Substitutions in a minibinder against a DinB family protein

The target, a DinB family protein from Flavobacteriaceae, has the sequence: MRNTSGKLAVFCIYHICITQKDLLNYCTKKNYTAPSWPEDYWPKSKAPDSEKEWQELKNQFEQTQKSLIALLKKEETDLLQPVASTKKHSLLREIGLVIEHNAYHGGQLVILLRLLGVIEN

The starting design, a 70-residue minibinder, has the sequence: MKKKTEKEKLSEFLWLLLELIRSRARYLFVPVDPLLKGSRDEKERRKVRKARRKYKRRARKIIRKIRELQ

Predicted structure:
Amino acid sequence: MRNTSGKLAVFCIYHICITQKDLLNYCTKKNYTAPSWPEDYWPKSKAPDSEKEWQELKNQFEQTQKSLIALLKKEETDLLQPVASTKKHSLLREIGLVIEHNAYHGGQLVILLRLLGVIEN
Amino acid sequence: MKKKTEKEKLSEFLWLLLELIRSRARYLFVPVDPLLKGSRDEKERRKVRKARRKYKRRARKIIRKIRELQ
Repeated sequence: MRNTSGKLAVFCIYHICITQKDLLNYCTKKNYTAPSWPEDYWPKSKAPDSEKEWQELKNQFEQTQKSLIALLKKEETDLLQPVASTKKHSLLREIGLVIEHNAYHGGQLVILLRLLGVIEN
Repeated sequence: MKKKTEKEKLSEFLWLLLELIRSRARYLFVPVDPLLKGSRDEKERRKVRKARRKYKRRARKIIRKIRELQ
């Protein structure tokens, strides 16, 4: 991975992945301690440096999304009940944060890719 | 006949939004591969455009499902 512009796009995608994985864990794991914001929600070094790391990041995105969808599809799920890690926050609240965060950074990603000339209308 | 509760309707709306996010991510991620390689190969660019059209069509189908929710 040698292109600086491509690294910027992957930084954005990495941030989306870290944040949604954090939110999935917050919803599903008792005694989960969230990472320290903002330091742990961005890569401490460059974004993935290899094709393998990039493919792993894309897979992590997909698996986290599938897990969130599966959680919503469970018959016993109650959107208004607190999530596993806390008594304060409902599943509805956390899903809303996932959706908002993805839309916000997804919009940034679209603009970035268009400015770089790699996607068109 | 099965009636959906308001909670069930909301849950379906939310997971369809997540499905939409997944589909949109796929068409946004596809052009990143050649960008990271610095590739300007036209054959690879054509594959990217074809894949993006496929994922955009999937996203539109999901949008229609959302619009059809009762």

The site is a largely helical surface of the target, with nonpolar residues such as W54, F61, L72 and I99, charged ones such as E62 and K66, and loops around L79 and V118. The binder meets it mainly with its first helix. Every structure and outcome here is computed, and none comes from a binding measurement.

Substitutions are always in the binder, and the partners they touch belong to the target. Each trial is compared with the incumbent, the best design so far.

1. What does W15→Y/F29→Y do, given that W15 lies against the target's L72 and K73, and F29 among I13, W54, K58 and F61? The pair scores below the starting design, which remains the incumbent. Both tyrosines keep the same partners, while the binder's L35 and L36 lose S5 and G6, respectively. A hydroxyl may be unwelcome in the mostly nonpolar pocket around position 29, but the contacts do not single out either substitution.

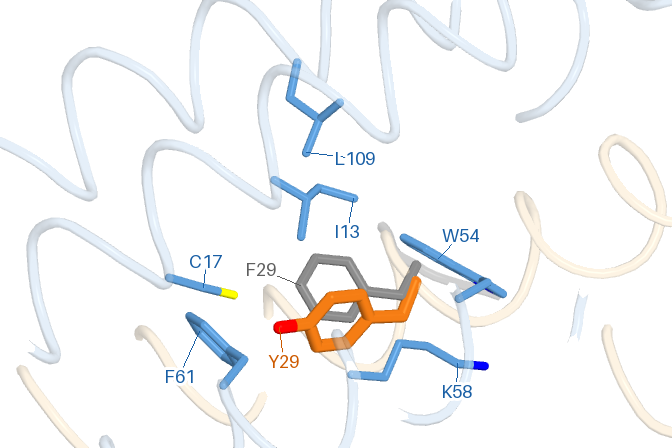
F29→Y beside the target's I13, W54, K58 and F61, with the old side chain gray, the new one orange and target residues blue. Each close-up shows one of several predicted models, with close polar atoms joined by dashes; the text goes by what most predictions agree on, which may be fewer bonds.

2. S11 hydrogen-bonds to the target's L72 backbone, and I21 rests on I99 and N102. How does S11→K/I21→Q fare? Predicted binding is stronger, and both substitutions enter the incumbent. K11 reaches the backbone of K74, E75 and T77 and lies along T77 and L79. Q21 keeps the old partners and adds hydrogen bonds to N102 and the I99 backbone. Both plausibly satisfy polar groups that the old side chains could not, though their shares of the gain are unknown.

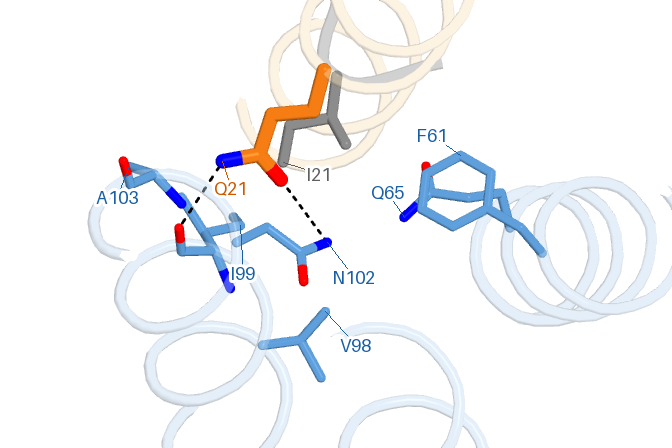
I21→Q with the target's V98, I99, N102 and A103.

3. L18 sits against the target's L68, I69 and I99. What follows from L18→N? The calculation disfavors it, and leucine stays. N18 retains only I69. A shorter, polar side chain probably leaves this hydrophobic patch poorly filled and gives up water without finding a hydrogen-bond partner.

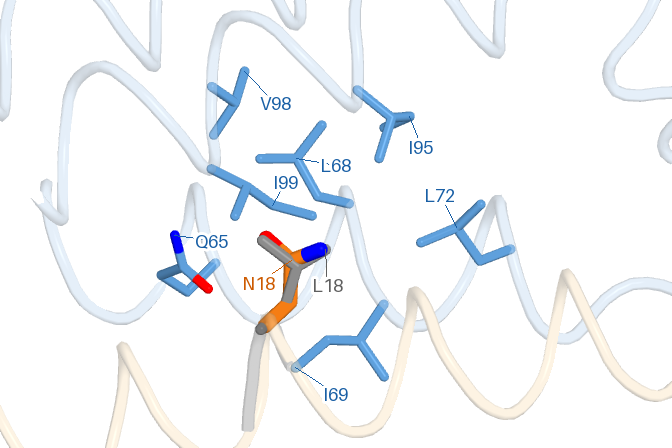
L18→N with the target's L68, I69 and I99.

4. K7 now only grazes the target's D78, and P31 touches V118 and I119. R22 contacts Q65 and forms a salt bridge with E62, but lies near the like-charged K66. How does K7→Q/R22→I/P31→G compare? It scores above the incumbent and replaces it. Q7 hydrogen-bonds to D78 and the L79 backbone, I22 rests on Q65, and G31 just brushes V118. The new hydrogen bonds, relief of repulsion from K66 and removal of a proline from the helix could each help; none is tested alone.

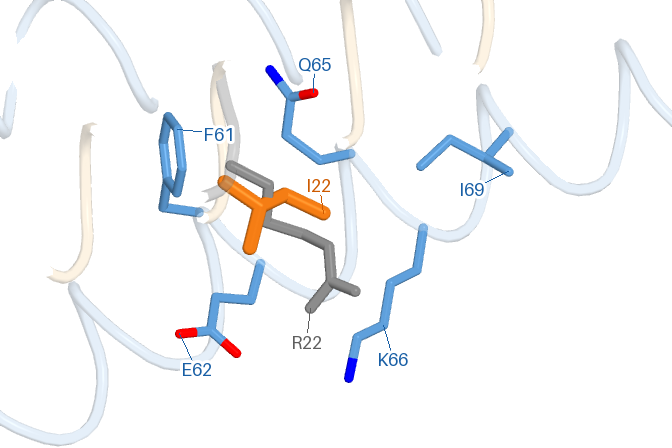
R22→I with the target's E62, Q65 and K66.

5. What happens with Q21→M/G31→D/V32→I, where Q21 hydrogen-bonds to the target's I99 and N102, G31 brushes V118, and V32 touches W54 and L113? Predicted binding is weaker, so the incumbent stands. M21 contacts V98, I99 and N102 without hydrogen bonds, D31 meets V118 and I119, and I32 trades L113 for A9. The binder's L28 also loses V110 and L113. Lost hydrogen bonds, a carboxylate against nonpolar residues and disturbed packing are all possible causes.

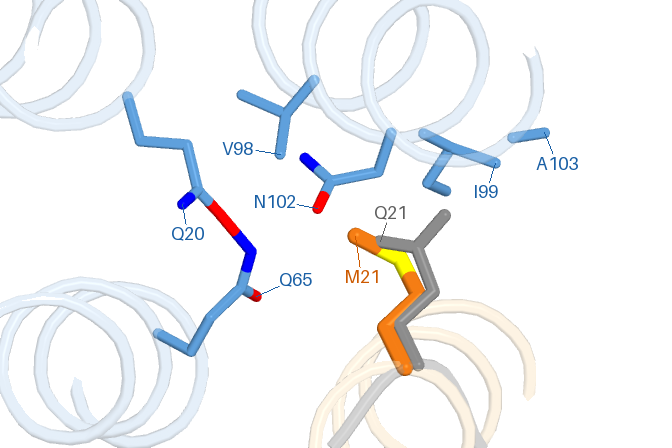
Q21→M with the target's V98, I99 and N102.

6. Y27 leans on the target's I119. Does Y27→D matter? The design scores level with the incumbent and is not kept. D27 has no lasting contact with the target, which suggests that the ring's contact with I119 contributes little.

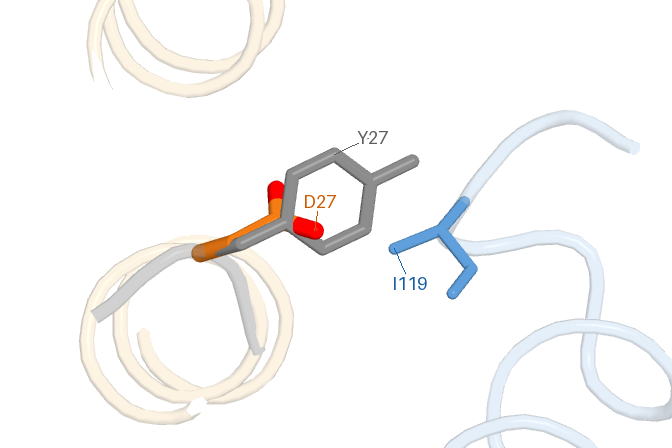
Y27→D with the target's I119.

7. What about Y27→W, at the same position beside the target's I119? Predicted binding is again essentially unchanged, and tyrosine stays. W27 keeps the I119 contact and gains no other. With aspartate and tryptophan both tolerated, this position appears peripheral.

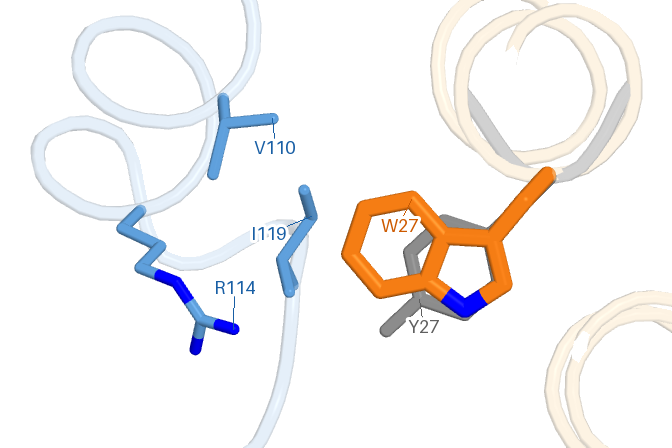
Y27→W with the target's V110, R114 and I119.

8. L10 touches the target's L79 and L92, and L14 lies among L72, L79 and I95. On the second helix, R52 contacts V118 and I119 and hydrogen-bonds to the V118 backbone. What comes of L10→F/L14→P/R52→V? It scores far below the incumbent and is dropped. F10 trades L92 for L80, P14 keeps only L72, V52 scarcely reaches I119, and the binder's Q7 loses L79. Proline is the leading suspect, since it both disrupts helical hydrogen bonding and removes a well-packed leucine, but it is not isolated.

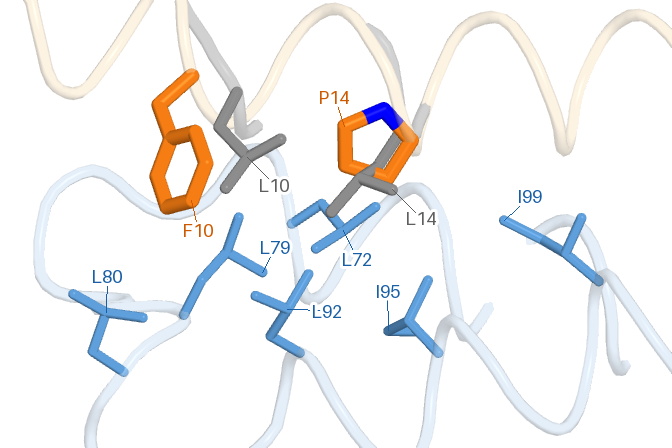
L14→P and L10→F with the target's L72, L79, L80, L92 and I95.

9. With L10 on the target's L79 and L92, and L35 on V118, what is the effect of L10→I/L35→I? The calculation has no clear preference, so both leucines remain. I10 keeps only L79, I35 makes no steady contact, and the binder's L36 loses W54. These contacts toward the ends of the interface seem to have some slack.

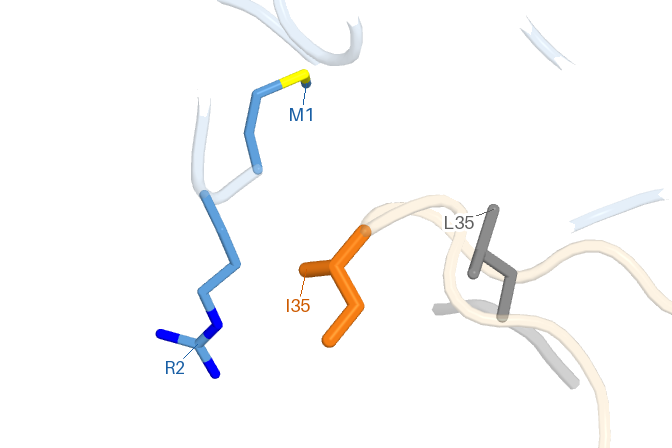
L35→I with the target's M1 and R2, the old binder laid onto the new pose.

10. K11 hydrogen-bonds to the target's backbone at K74, E75 and T77, while E19 touches I69 and A25 touches F61. How does K11→N/E19→K/A25→S turn out? Predicted binding is much weaker, and none is kept. N11 bonds to the L72 backbone instead and still touches L79, K19 only skims I69, and S25 stays on F61. Asparagine is probably too short to replace lysine in the loop, although the charge reversal at 19 and the hydroxyl beside F61 may also cost something.

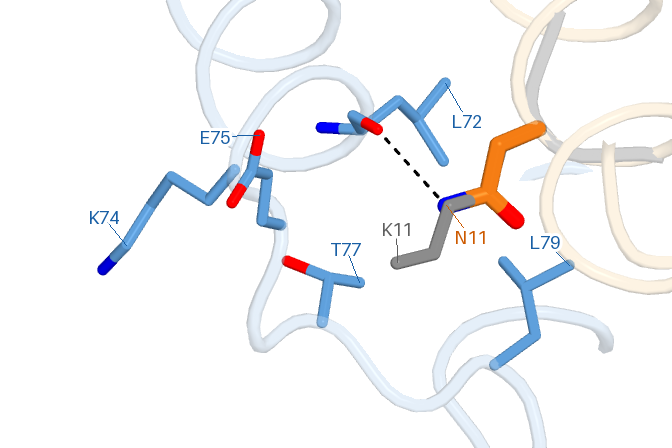
K11→N with the target's L72, K74, E75, T77 and L79.

11. What does L18→V/R49→H bring, when L18 contacts the target's L68, I69 and I99, and R49 only grazes E120? The pair is disfavored by the calculation and set aside. V18 keeps I69 and I99 and meets Q65, but loses L68, as asparagine did. H49 has no stable partner. Valine's shorter reach and poorer fit to a helix are the likelier explanation, since R49 had little contact to lose.

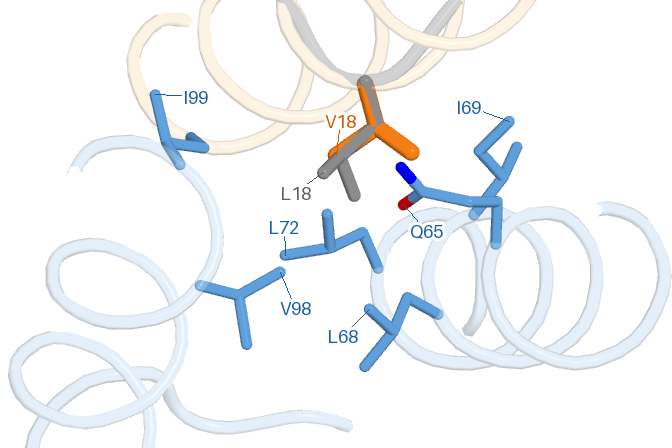
L18→V with the target's Q65, L68, I69 and I99.

12. K37 makes only glancing contact with the target's E51, and the binder's E68 has no steady partner. Does K37→A/E68→A change anything? It scores about even with the incumbent, which is retained. Neither alanine engages the target, consistent with both positions lying outside the working interface.

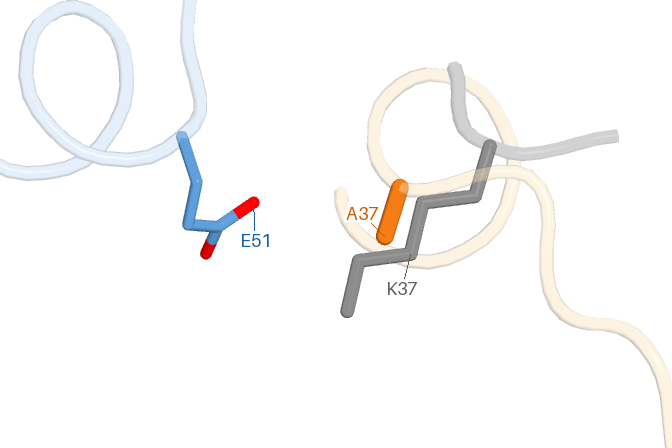
K37→A with the target's E51.

13. I22 rests on the target's Q65, V32 on W54 and L113, and R52 on V118 and I119. Where does I22→L/V32→W/R52→M land? Predicted binding is about the same, and the incumbent holds. L22 adds F61, E62 and K66, and W32 adds S5, A9, L112 and L116. M52, however, loses the hydrogen bond to V118 and only brushes the target, while the binder's K11, L14 and W15 lose some packing. Gains and losses may cancel; a wider contact surface does not guarantee a better prediction.

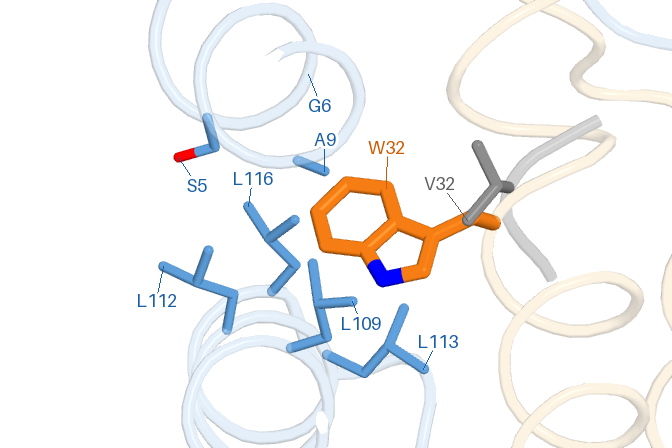
V32→W with the target's S5, A9, L112, L113 and L116.

14. R49 just reaches the target's E120. What does R49→H do by itself? The calculation is indifferent, and arginine stays. H49 again has no lasting contact. Because the incumbent is the same as in trial 11, this points to L18→V as the source of that loss.

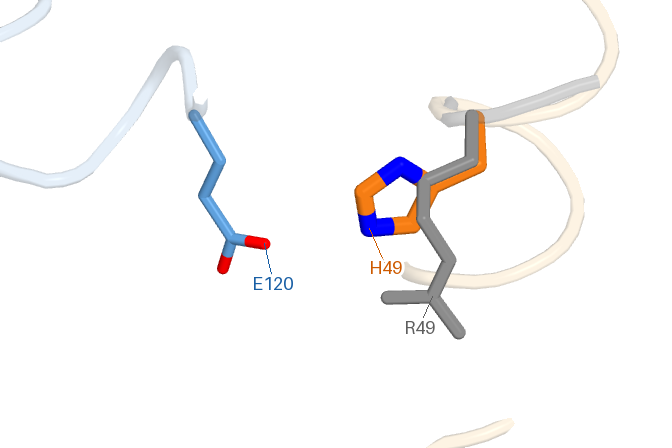
R49→H with the target's E120.

15. R26 forms a salt bridge with the target's E62 and lies near K66. How does R26→L compare? It scores on a par with the incumbent and is not adopted. L26 scarcely meets E62. The attraction to E62 may have been offset by repulsion from K66, or may simply count for little near solvent.

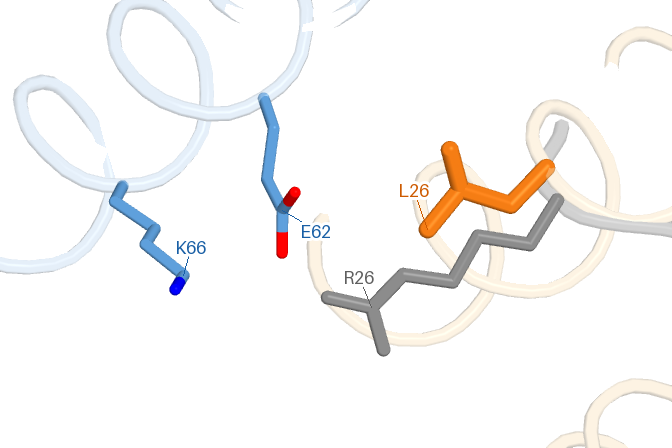
R26→L with the target's E62 and K66.

16. Q21 hydrogen-bonds to the target's N102 and the I99 backbone, and A25 touches F61. What results from Q21→N/A25→M? Predicted binding hardly moves, so the incumbent continues. N21 keeps the bond to N102 but not to I99, and M25 stays on F61. An amide that reaches N102 may be enough, unless methionine is compensating for a loss.

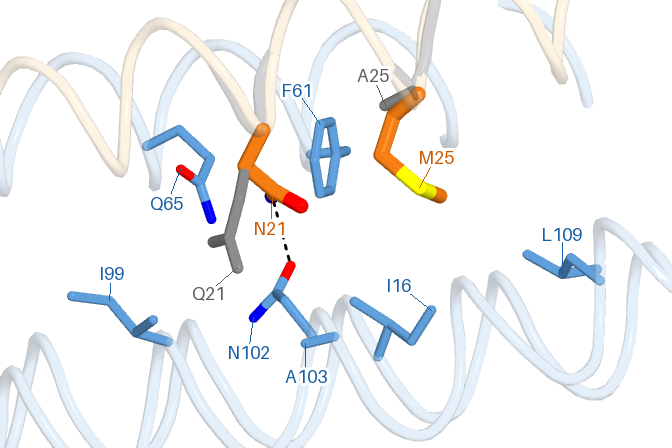
Q21→N and A25→M with the target's F61, I99 and N102.

17. K11 bonds to the target's loop at K74, E75 and T77, E19 touches I69, and R52 bonds to the V118 backbone. How is K11→Y/E19→L/R52→E judged? The calculation strongly disfavors it, and it is discarded. Y11 bonds to the backbone of T77 and L79, while the binder's Q7 loses its hydrogen bonds to D78 and L79. L19 stays on I69, and E52 only grazes E120. Tyrosine may crowd out Q7, and glutamate may be repelled by E120. As in trial 10, positions 11 and 19 change together, so lysine's role remains an inference.

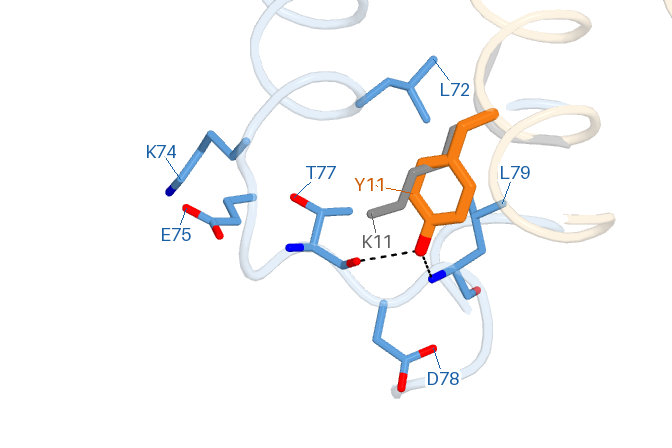
K11→Y with the target's K74, E75, T77, D78 and L79.

18. R52 lies on the target's V118 and I119 and hydrogen-bonds to the V118 backbone. What does R52→K do? It scores above the incumbent and takes its place. K52 bonds to the backbone of E120 and N121 instead. Elsewhere, the binder's R40 gains a hydrogen bond to the L116 backbone, Q21 packs against I99 and L36 reaches M1. Since arginine is also positive, the gain probably comes from how lysine's compact ammonium group fits the end of the target chain.

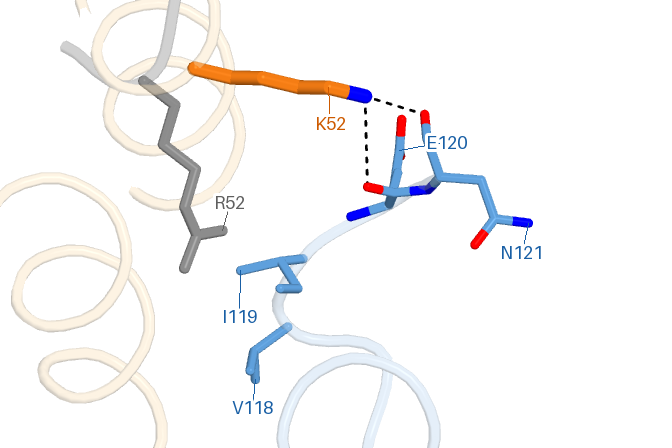
R52→K with the target's V118, I119, E120 and N121.

19. The binder's own M1 has no steady contact with the target. Does M1→S make a difference? Predicted binding is much the same, and methionine stays. S1 likewise finds no partner. Small shifts appear around the binder's V32, L35 and L36, with no evident link to this distant substitution.

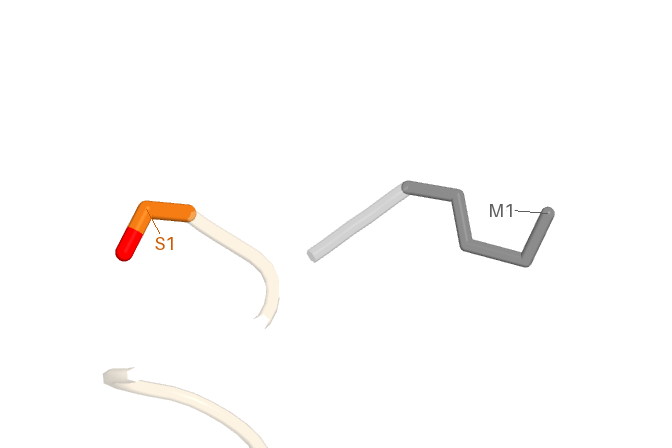
M1→S with the old binder laid onto the new pose and no target residue close enough to draw.

The best design is the incumbent from trial 18, carrying K7→Q/S11→K/I21→Q/R22→I/P31→G/R52→K. It scores far above the start, and its interface is predicted with confidence. Its sequence is: MKKKTEQEKLKEFLWLLLELQISRARYLFVGVDPLLKGSRDEKERRKVRKAKRKYKRRARKIIRKIRELQ

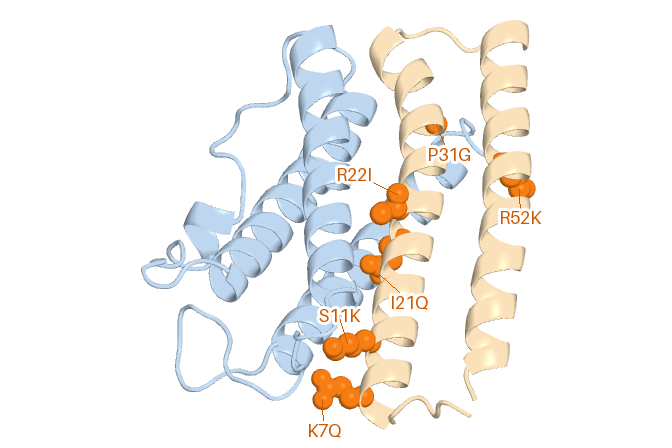
The final complex, with the target pale blue, the binder pale orange and side chains that differ from the start as orange spheres.

For this target, the predictions favor an unbroken helix with a hydrophobic face. The binder's L14 and L18 cover the target's L68, I69, L72, L79, I95 and I99, and the evidence for leucine is clearest at 18. W15 lies on L72 and K73, and F29 sits among I13, W54 and F61. L17, L28 and L36 add nonpolar packing, though they are never varied.

Around that core, the predictions favor polar side chains that reach hydrogen-bond partners, especially exposed backbone: glutamine at 7 for the target's D78 and L79, lysine at 11 for the K74–T77 loop, an amide at 21 for N102, and lysine at 52 for E120 and N121. Of these, only the gain from K52 is isolated. I22 and G31 are carried along without separate tests, while positions 1, 26, 27, 37, 49 and 68 appear tolerant.

The calculation argues against shortening L18 or making it polar. With less certainty, because the substitutions come in groups, it also argues against proline at 14, tyrosines together at 15 and 29, replacing K11, losing the amide at 21, and a negative charge at 52.